Substitutions in a minibinder against a regulator of competence-specific genes

The target is a regulator of competence-specific genes from Pseudomonadota, and the chain used here may be one domain of the full protein.

Target sequence: MPLRRPPVPSTTPRATGEPALAALPGLGPKSQAMLAAAGIPDLTTLRRLGSVAAYARVKRSDPRASLNLLWGLEAALTGLPWQTVAREHRTSLLLALDALEEFGAPKTPRR

Starting minibinder, 80 residues: SLEEMLKRVRAAIERVKEKVASDDVEIEVTDAEPGPEPIIFVKAKFKNGAEIPLAPMEDELDDFERELLDNVEAQLKANQ

Co-folded model of the target and the binder:
């Protein structure tokens, strides 16, 4: 019974001195909109959650979210090249995502 | 197979280019990683210097065209 429609926070940029999410390498205006719709309007919130938890929240809000978002979130937070994330880190990120969904997220019948 | 993935990705890129019909963006495949979990690297580059990378895995190909189009359209709008 969550209130499923809190107003989407303004997509207006956030605190002074913090770049907009769409300006981060690996992210763009579409990713920024998806993050905002999931309650992640700025870099401060994204940093607090981390890439995996942020992606999981977006995926619950928008089931069409693809792993492209996860690669971009991790690249933005770590400073690693986006390709390095997608090529070399995807397995560990996917394992962390699975562990998060099993432990702290609402359960699905089959994982 | 990687060749079939590349064919599908390139066809999707061409359809997006046709839908967008803009000289302000270039979209290309930049790399392809074979292996048990193959992945294709795509980059959209915009006149203002913005770049949007995408890396579809095989089971994401059915949604790739829509994802690419949405990202390109949002970026072009933001550039104006």

The site on the target is mostly helical. At one end, target Pro29 and Lys30 lie against the binder's second helix, which also reaches target Arg64, Ser66 and Leu67. In the middle, target Asn68 and Trp82 meet the binder's third strand, with target Trp71 nearby. Beyond them, target Gln83, Ala86, Arg87 and Arg90 face the binder's first two strands and neighboring loops.

All structures and outcomes here are computed, so each verdict reflects a prediction about the interface and not a measurement. Each design is made from and compared with the parent sequence, meaning the best one so far.

1. Histidine in place of Glu67, in the binder's second helix, is computed to be strongly unfavorable. The glutamate hydrogen-bonds to target Ser66, whereas the histidine variant cannot be placed reliably on the target. As this is the only substitution, a reasonable inference is that the ring cannot reproduce the reach or charge of the carboxylate.

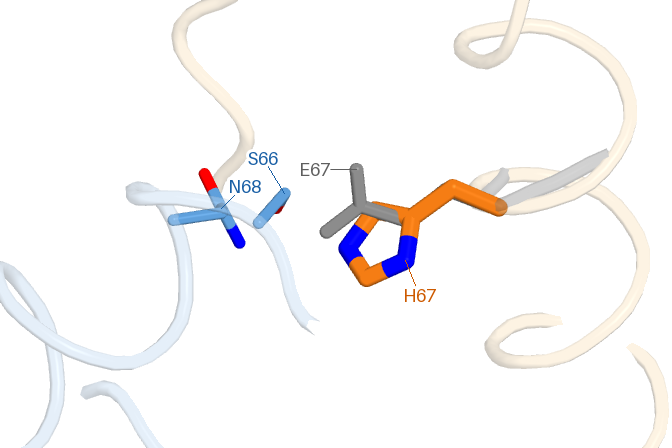
Histidine in place of binder Glu67, overlaid on the parent's pose, with the old side chain gray, the new one orange, and target Ser66 and Asn68 blue. Dashes in these pictures mark polar contacts in a single prediction; the discussion ignores those that don't recur across predictions.

2. Asparagine in place of Pro53, valine in place of Glu60, glutamate in place of Asn71 and phenylalanine in place of Gln75 together come out far behind. In the parent sequence, third-strand Pro53 rests against target Gly26 and Trp82 and makes a backbone hydrogen bond to target Asn68. The three helix residues meet target Leu67, Lys30 and Pro29, respectively. Valine cannot keep the hydrogen bond from Glu60 to the backbone of target Leu67, but with no dependable model of the complex, the loss cannot be assigned to one substitution.

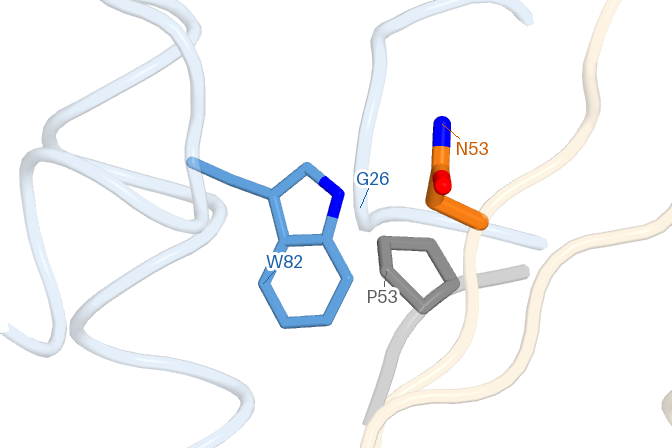
Asparagine in place of binder Pro53, with target Gly26 and Trp82.

3. A design with threonine in place of Phe41, tyrosine in place of Met57, asparagine in place of Glu60 and leucine in place of Gln75 is heavily disfavored by the calculation. Binder Phe41, on the second strand, covers target Trp82, Gln83, Ala86 and Arg87, while loop residue Met57 lies against target Arg90. Threonine is probably too small to cover the same patch, although the new contacts are uncertain and the other three changes may contribute.

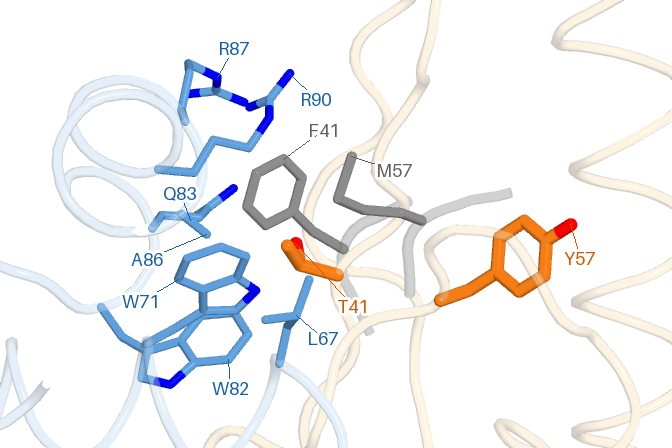
Threonine in place of binder Phe41 and tyrosine in place of Met57, overlaid on the parent's pose near target Trp82, Gln83, Arg87 and Arg90.

4. Tyrosine in place of Thr30, leucine in place of Phe41 and threonine in place of Pro53 are computed to be very unfavorable. Binder Thr30, on the first strand, has no lasting contact with the target, but Phe41 and Pro53 both touch target Trp82. Replacing both rings may loosen the packing around that tryptophan, though the prediction offers no trustworthy arrangement in which to check this.

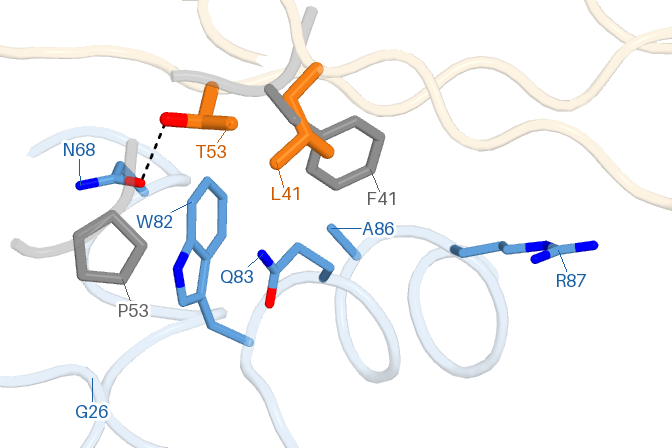
Leucine in place of binder Phe41 and threonine in place of Pro53, with target residues including Asn68, Trp82 and Arg87.

5. Serine in place of Thr30, tyrosine in place of Phe41, glutamine in place of Arg66 and glutamate in place of Asp70 come out ahead. On the second helix, Arg66 holds a positive charge close to target Arg64, and neutral Gln66 makes no steady contact. Glu70, one carbon longer than aspartate, still lies against target Lys30 and now forms salt bridges with both Lys30 and Arg64. Binder Ser30 stays out of the interface, and Tyr41 keeps only the contact with target Gln83. Better charge pairing is the likeliest explanation, though no substitution is isolated. All four pass into the parent sequence.

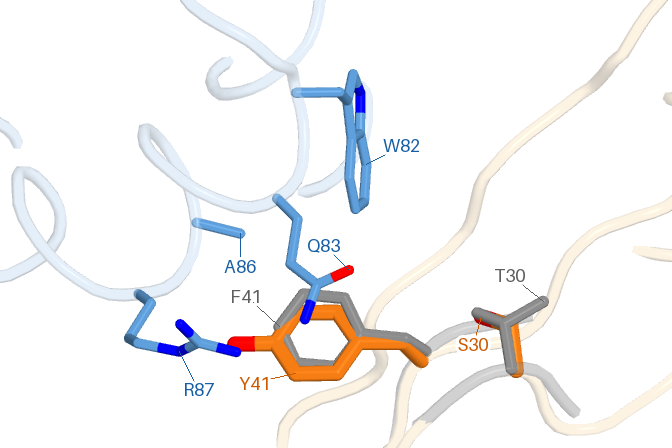
Tyrosine in place of binder Phe41 and serine in place of Thr30, with target Trp82, Gln83, Ala86 and Arg87.

6. Methionine in place of both Pro53 and Leu54, with glutamate in place of Asn71, is disfavored by the calculation. The three positions touch the same target residues before and after: Trp82, Asn68 and Lys30, respectively. Binder Glu71 gains no salt bridge from being beside the lysine. The contacts do not explain the decline.

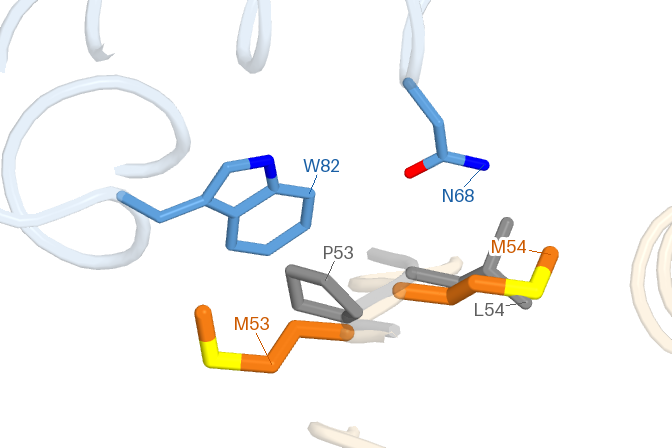
Methionine in place of binder Leu54 and Pro53, with target Asn68 and Trp82.

7. Glutamine in place of Met57, in the loop after the third strand, is computed to be favorable. Methionine only rests against target Arg90, while glutamine keeps that contact and adds a hydrogen bond. An amide of similar length can accept a hydrogen bond from arginine, which plausibly accounts for the gain. Gln57 is carried forward.

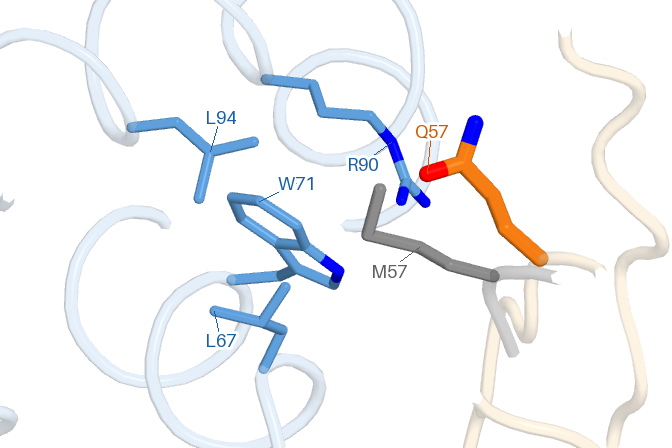
Glutamine in place of binder Met57, with target Leu67, Trp71, Arg90 and Leu94.

8. With isoleucine in place of Ala55, tyrosine in place of Glu60, aspartate in place of Asn71 and valine in place of Ala74, the design comes out far behind. In the parent sequence, third-strand Ala55 sits against target Trp82 and makes backbone hydrogen bonds to target Asn68 and Arg90. Binder Ala74 fits against target Pro29 and Lys30, Asn71 meets the same lysine, and Glu60 only grazes target Leu67. The variant has no well-defined placement. Branched side chains may crowd the spaces the two alanines occupy, but neither is tested alone.

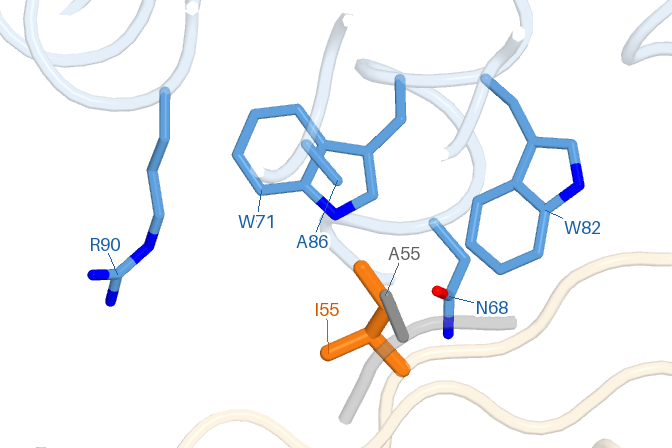
Isoleucine in place of binder Ala55, with target Asn68, Trp71, Trp82, Ala86 and Arg90.

9. Serine in place of Leu54 is strongly disfavored by the calculation. Leucine packs against target Asn68, whereas serine makes only glancing contact with target Asn68 and Trp82. The effect spreads: binder Ile39 loses its contact with target Arg90, and binder Glu67 loses a hydrogen bond to target Asn68. This suggests that the nonpolar bulk of leucine helps seat both the sheet and the helix.

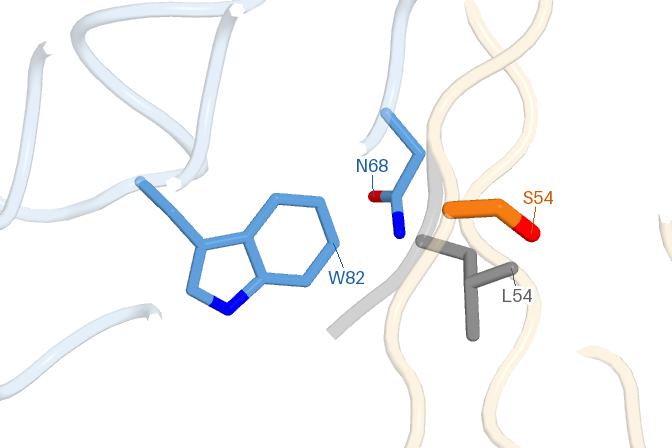
Serine in place of binder Leu54, with target Asn68 and Trp82.

10. Aspartate in place of Glu33, glutamine in place of Leu54 and tyrosine in place of Gln66 are together computed to be highly unfavorable. First-strand Glu33 lies along target Arg87 and forms a salt bridge with it, while Gln66 has no regular partner. The new contacts cannot be read with confidence. Another polar residue at binder position 54 could be enough to explain the result, and the shorter acid at 33 may also reach the arginine less well.

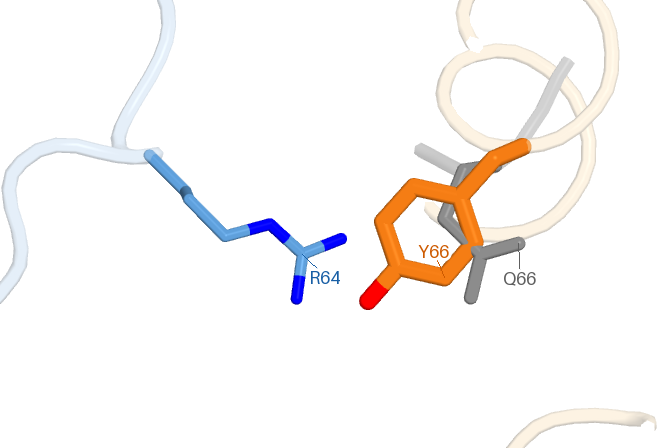
Tyrosine in place of binder Gln66, overlaid on the parent's pose beside target Arg64.

11. Tyrosine in place of Glu33, tryptophan in place of Tyr41, proline in place of Glu67 and glutamine in place of Glu70 come out behind by a wide margin. In the parent sequence, the three glutamates supply salt bridges to target Arg87, Lys30 and Arg64 and hydrogen bonds to target Ser66 and Asn68, and Tyr41 touches target Gln83 and Arg87. No convincing complex emerges for the variant. Removing three acids opposite a basic surface is probably costly, and proline may also distort the helix.

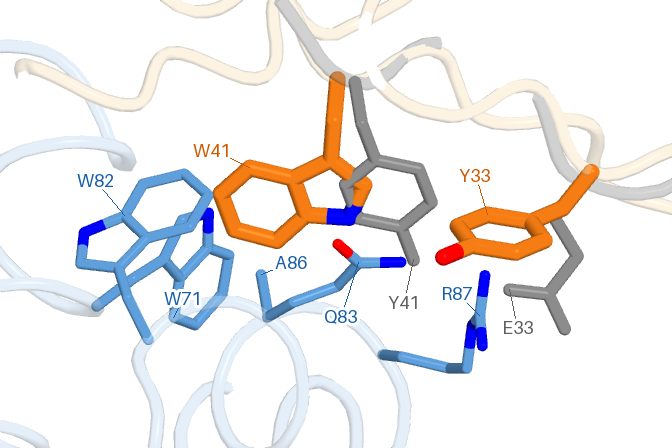
Tryptophan in place of binder Tyr41 and tyrosine in place of Glu33, overlaid on the parent's pose near target Trp82, Gln83 and Arg87.

12. The calculation disfavors tryptophan in place of Tyr41, glutamine in place of Pro53 and tryptophan in place of Ala55. Locally, contacts grow: Trp41 spans target Trp82, Gln83, Ala86 and Arg87, Gln53 hydrogen-bonds to target Gln83, and Trp55 extends to target Ala86 and Arg90. Binder Glu37 also gains a salt bridge with that arginine. However, target Arg90 loses its backbone hydrogen bond with binder position 55 and its packing with Ile39. Binder Asp31 loses a hydrogen bond to target Gln83, and Glu33 no longer lies along target Arg87. The larger side chains appear to make their contacts at the expense of existing ones.

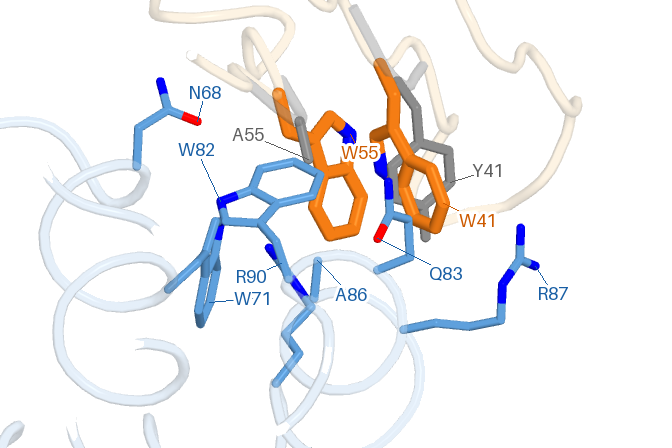
Tryptophan in place of binder Ala55 and Tyr41, with target residues including Trp82, Gln83, Arg87 and Arg90.

13. Threonine in place of Leu54 comes out far behind the parent sequence. The leucine that lies against target Asn68 is gone, and the binder's position becomes uncertain. Threonine generally suits strands, so this result and the serine result together point to a need for a larger, nonpolar side chain here.

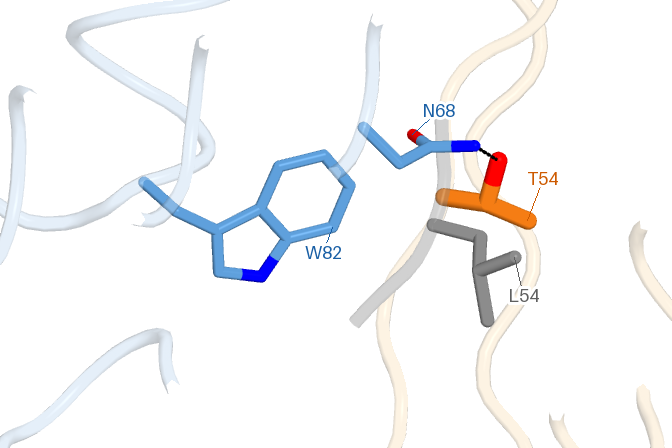
Threonine in place of binder Leu54, with target Asn68 and Trp82.

14. A design with tryptophan in place of Gln57, glutamate in place of Asn71, methionine in place of Ala74 and histidine in place of Gln75 is computed to be strongly unfavorable. It removes the amide that hydrogen-bonds to target Arg90 and alters three helix residues that meet target Pro29 or Lys30. Crowding at binder position 74 would fit design 8 as well, but without a reliable structure or a single substitution this remains tentative.

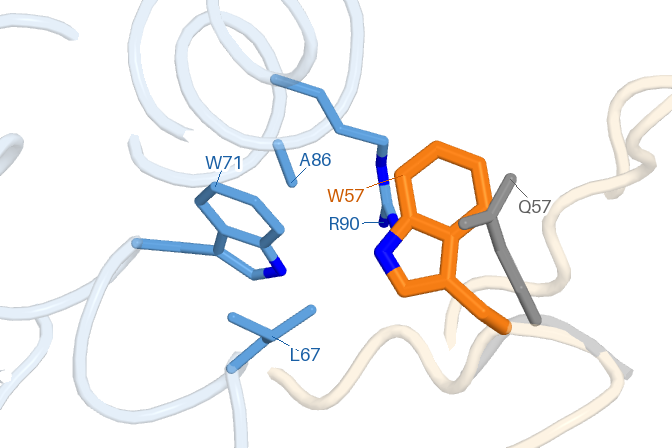
Tryptophan in place of binder Gln57, overlaid on the parent's pose with target Leu67, Trp71, Ala86 and Arg90.

15. Tryptophan in place of both Glu33 and Glu70, with glutamate in place of both Tyr41 and Gln57, is heavily disfavored. The acids removed are those paired with target Arg87, Lys30 and Arg64, and the ring against target Gln83 and Arg87 goes too. The prediction does not settle on a complex. Since the binder's net charge is unchanged, the position of each acid and the packing around it seem to matter beyond total charge.

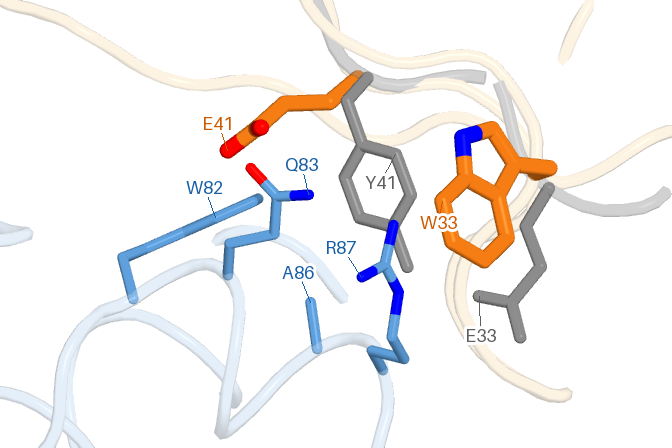
Tryptophan in place of binder Glu33 and glutamate in place of Tyr41, overlaid on the parent's pose with target Trp82, Gln83, Ala86 and Arg87.

16. Phenylalanine in place of Tyr41, serine in place of Ala55 and valine in place of Pro56 come out far ahead. Phe41 regains contact with target Trp82 while keeping target Gln83 and Arg87. Ser55 retains the packing against target Trp82 and the backbone hydrogen bond to target Asn68, loses the one to target Arg90, and adds hydrogen bonds to target Asn68 and Trp71. Binder Pro56 only brushes target Asn68, and Val56 has no persistent contact. A small hydroxyl finding two partners and the restored ring packing are both plausible causes, and valine may suit the strand, but their shares cannot be separated. All three are kept.

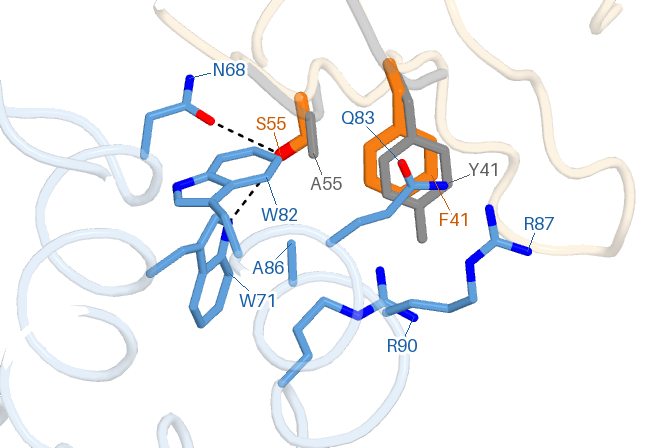
Serine in place of binder Ala55 and phenylalanine in place of Tyr41, with target residues including Asn68, Trp71, Trp82 and Arg87.

Design 16 is the best overall, with a confidently modelled interface that is computed to be far more favorable than the starting one. It differs from the start by Ser30, Ser55, Val56, Gln57, Gln66 and Glu70, with position 41 back to phenylalanine.

Final sequence: SLEEMLKRVRAAIERVKEKVASDDVEIEVSDAEPGPEPIIFVKAKFKNGAEIPLSVQEDELDDFEQELLENVEAQLKANQ

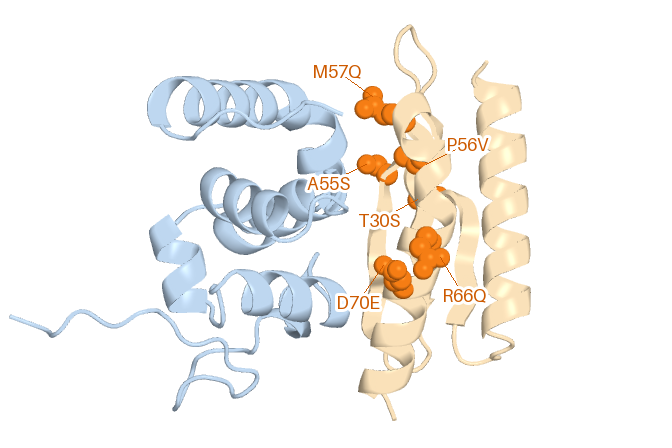
The whole final complex, with the target pale blue, the binder pale orange and the side chains that differ from the start as orange spheres.

At the center of this site, the predictions favor a close-fitting strand against target Asn68 and Trp82. It carries proline at binder position 53, leucine at 54 and a small residue at 55, where serine also reaches target Trp71. Phenylalanine at 41 covers the adjoining patch of target Trp82, Gln83 and Arg87, and binder Ile39 meets target Arg90. Glutamine is favored over methionine at 57, although its hydrogen bond to that arginine is not among the final design's contacts.

Around this center, the predictions favor well-placed acids: binder Asp31 and Glu33 for target Arg87, Glu67 for target Ser66 and Asn68, and Glu70 for target Lys30 and Arg64, with a neutral residue at 66. Binder Asn71, Ala74, Gln75 and Ala78 complete the helix face over target Pro29 and Lys30. The clearest things to avoid, each shown by single substitutions, are small polar residues at 54 and histidine at 67. Bulky residues at 55 or 74, nonaromatic residues at 41 and removal of the paired acids are also disfavored, though that evidence comes only from designs with several substitutions.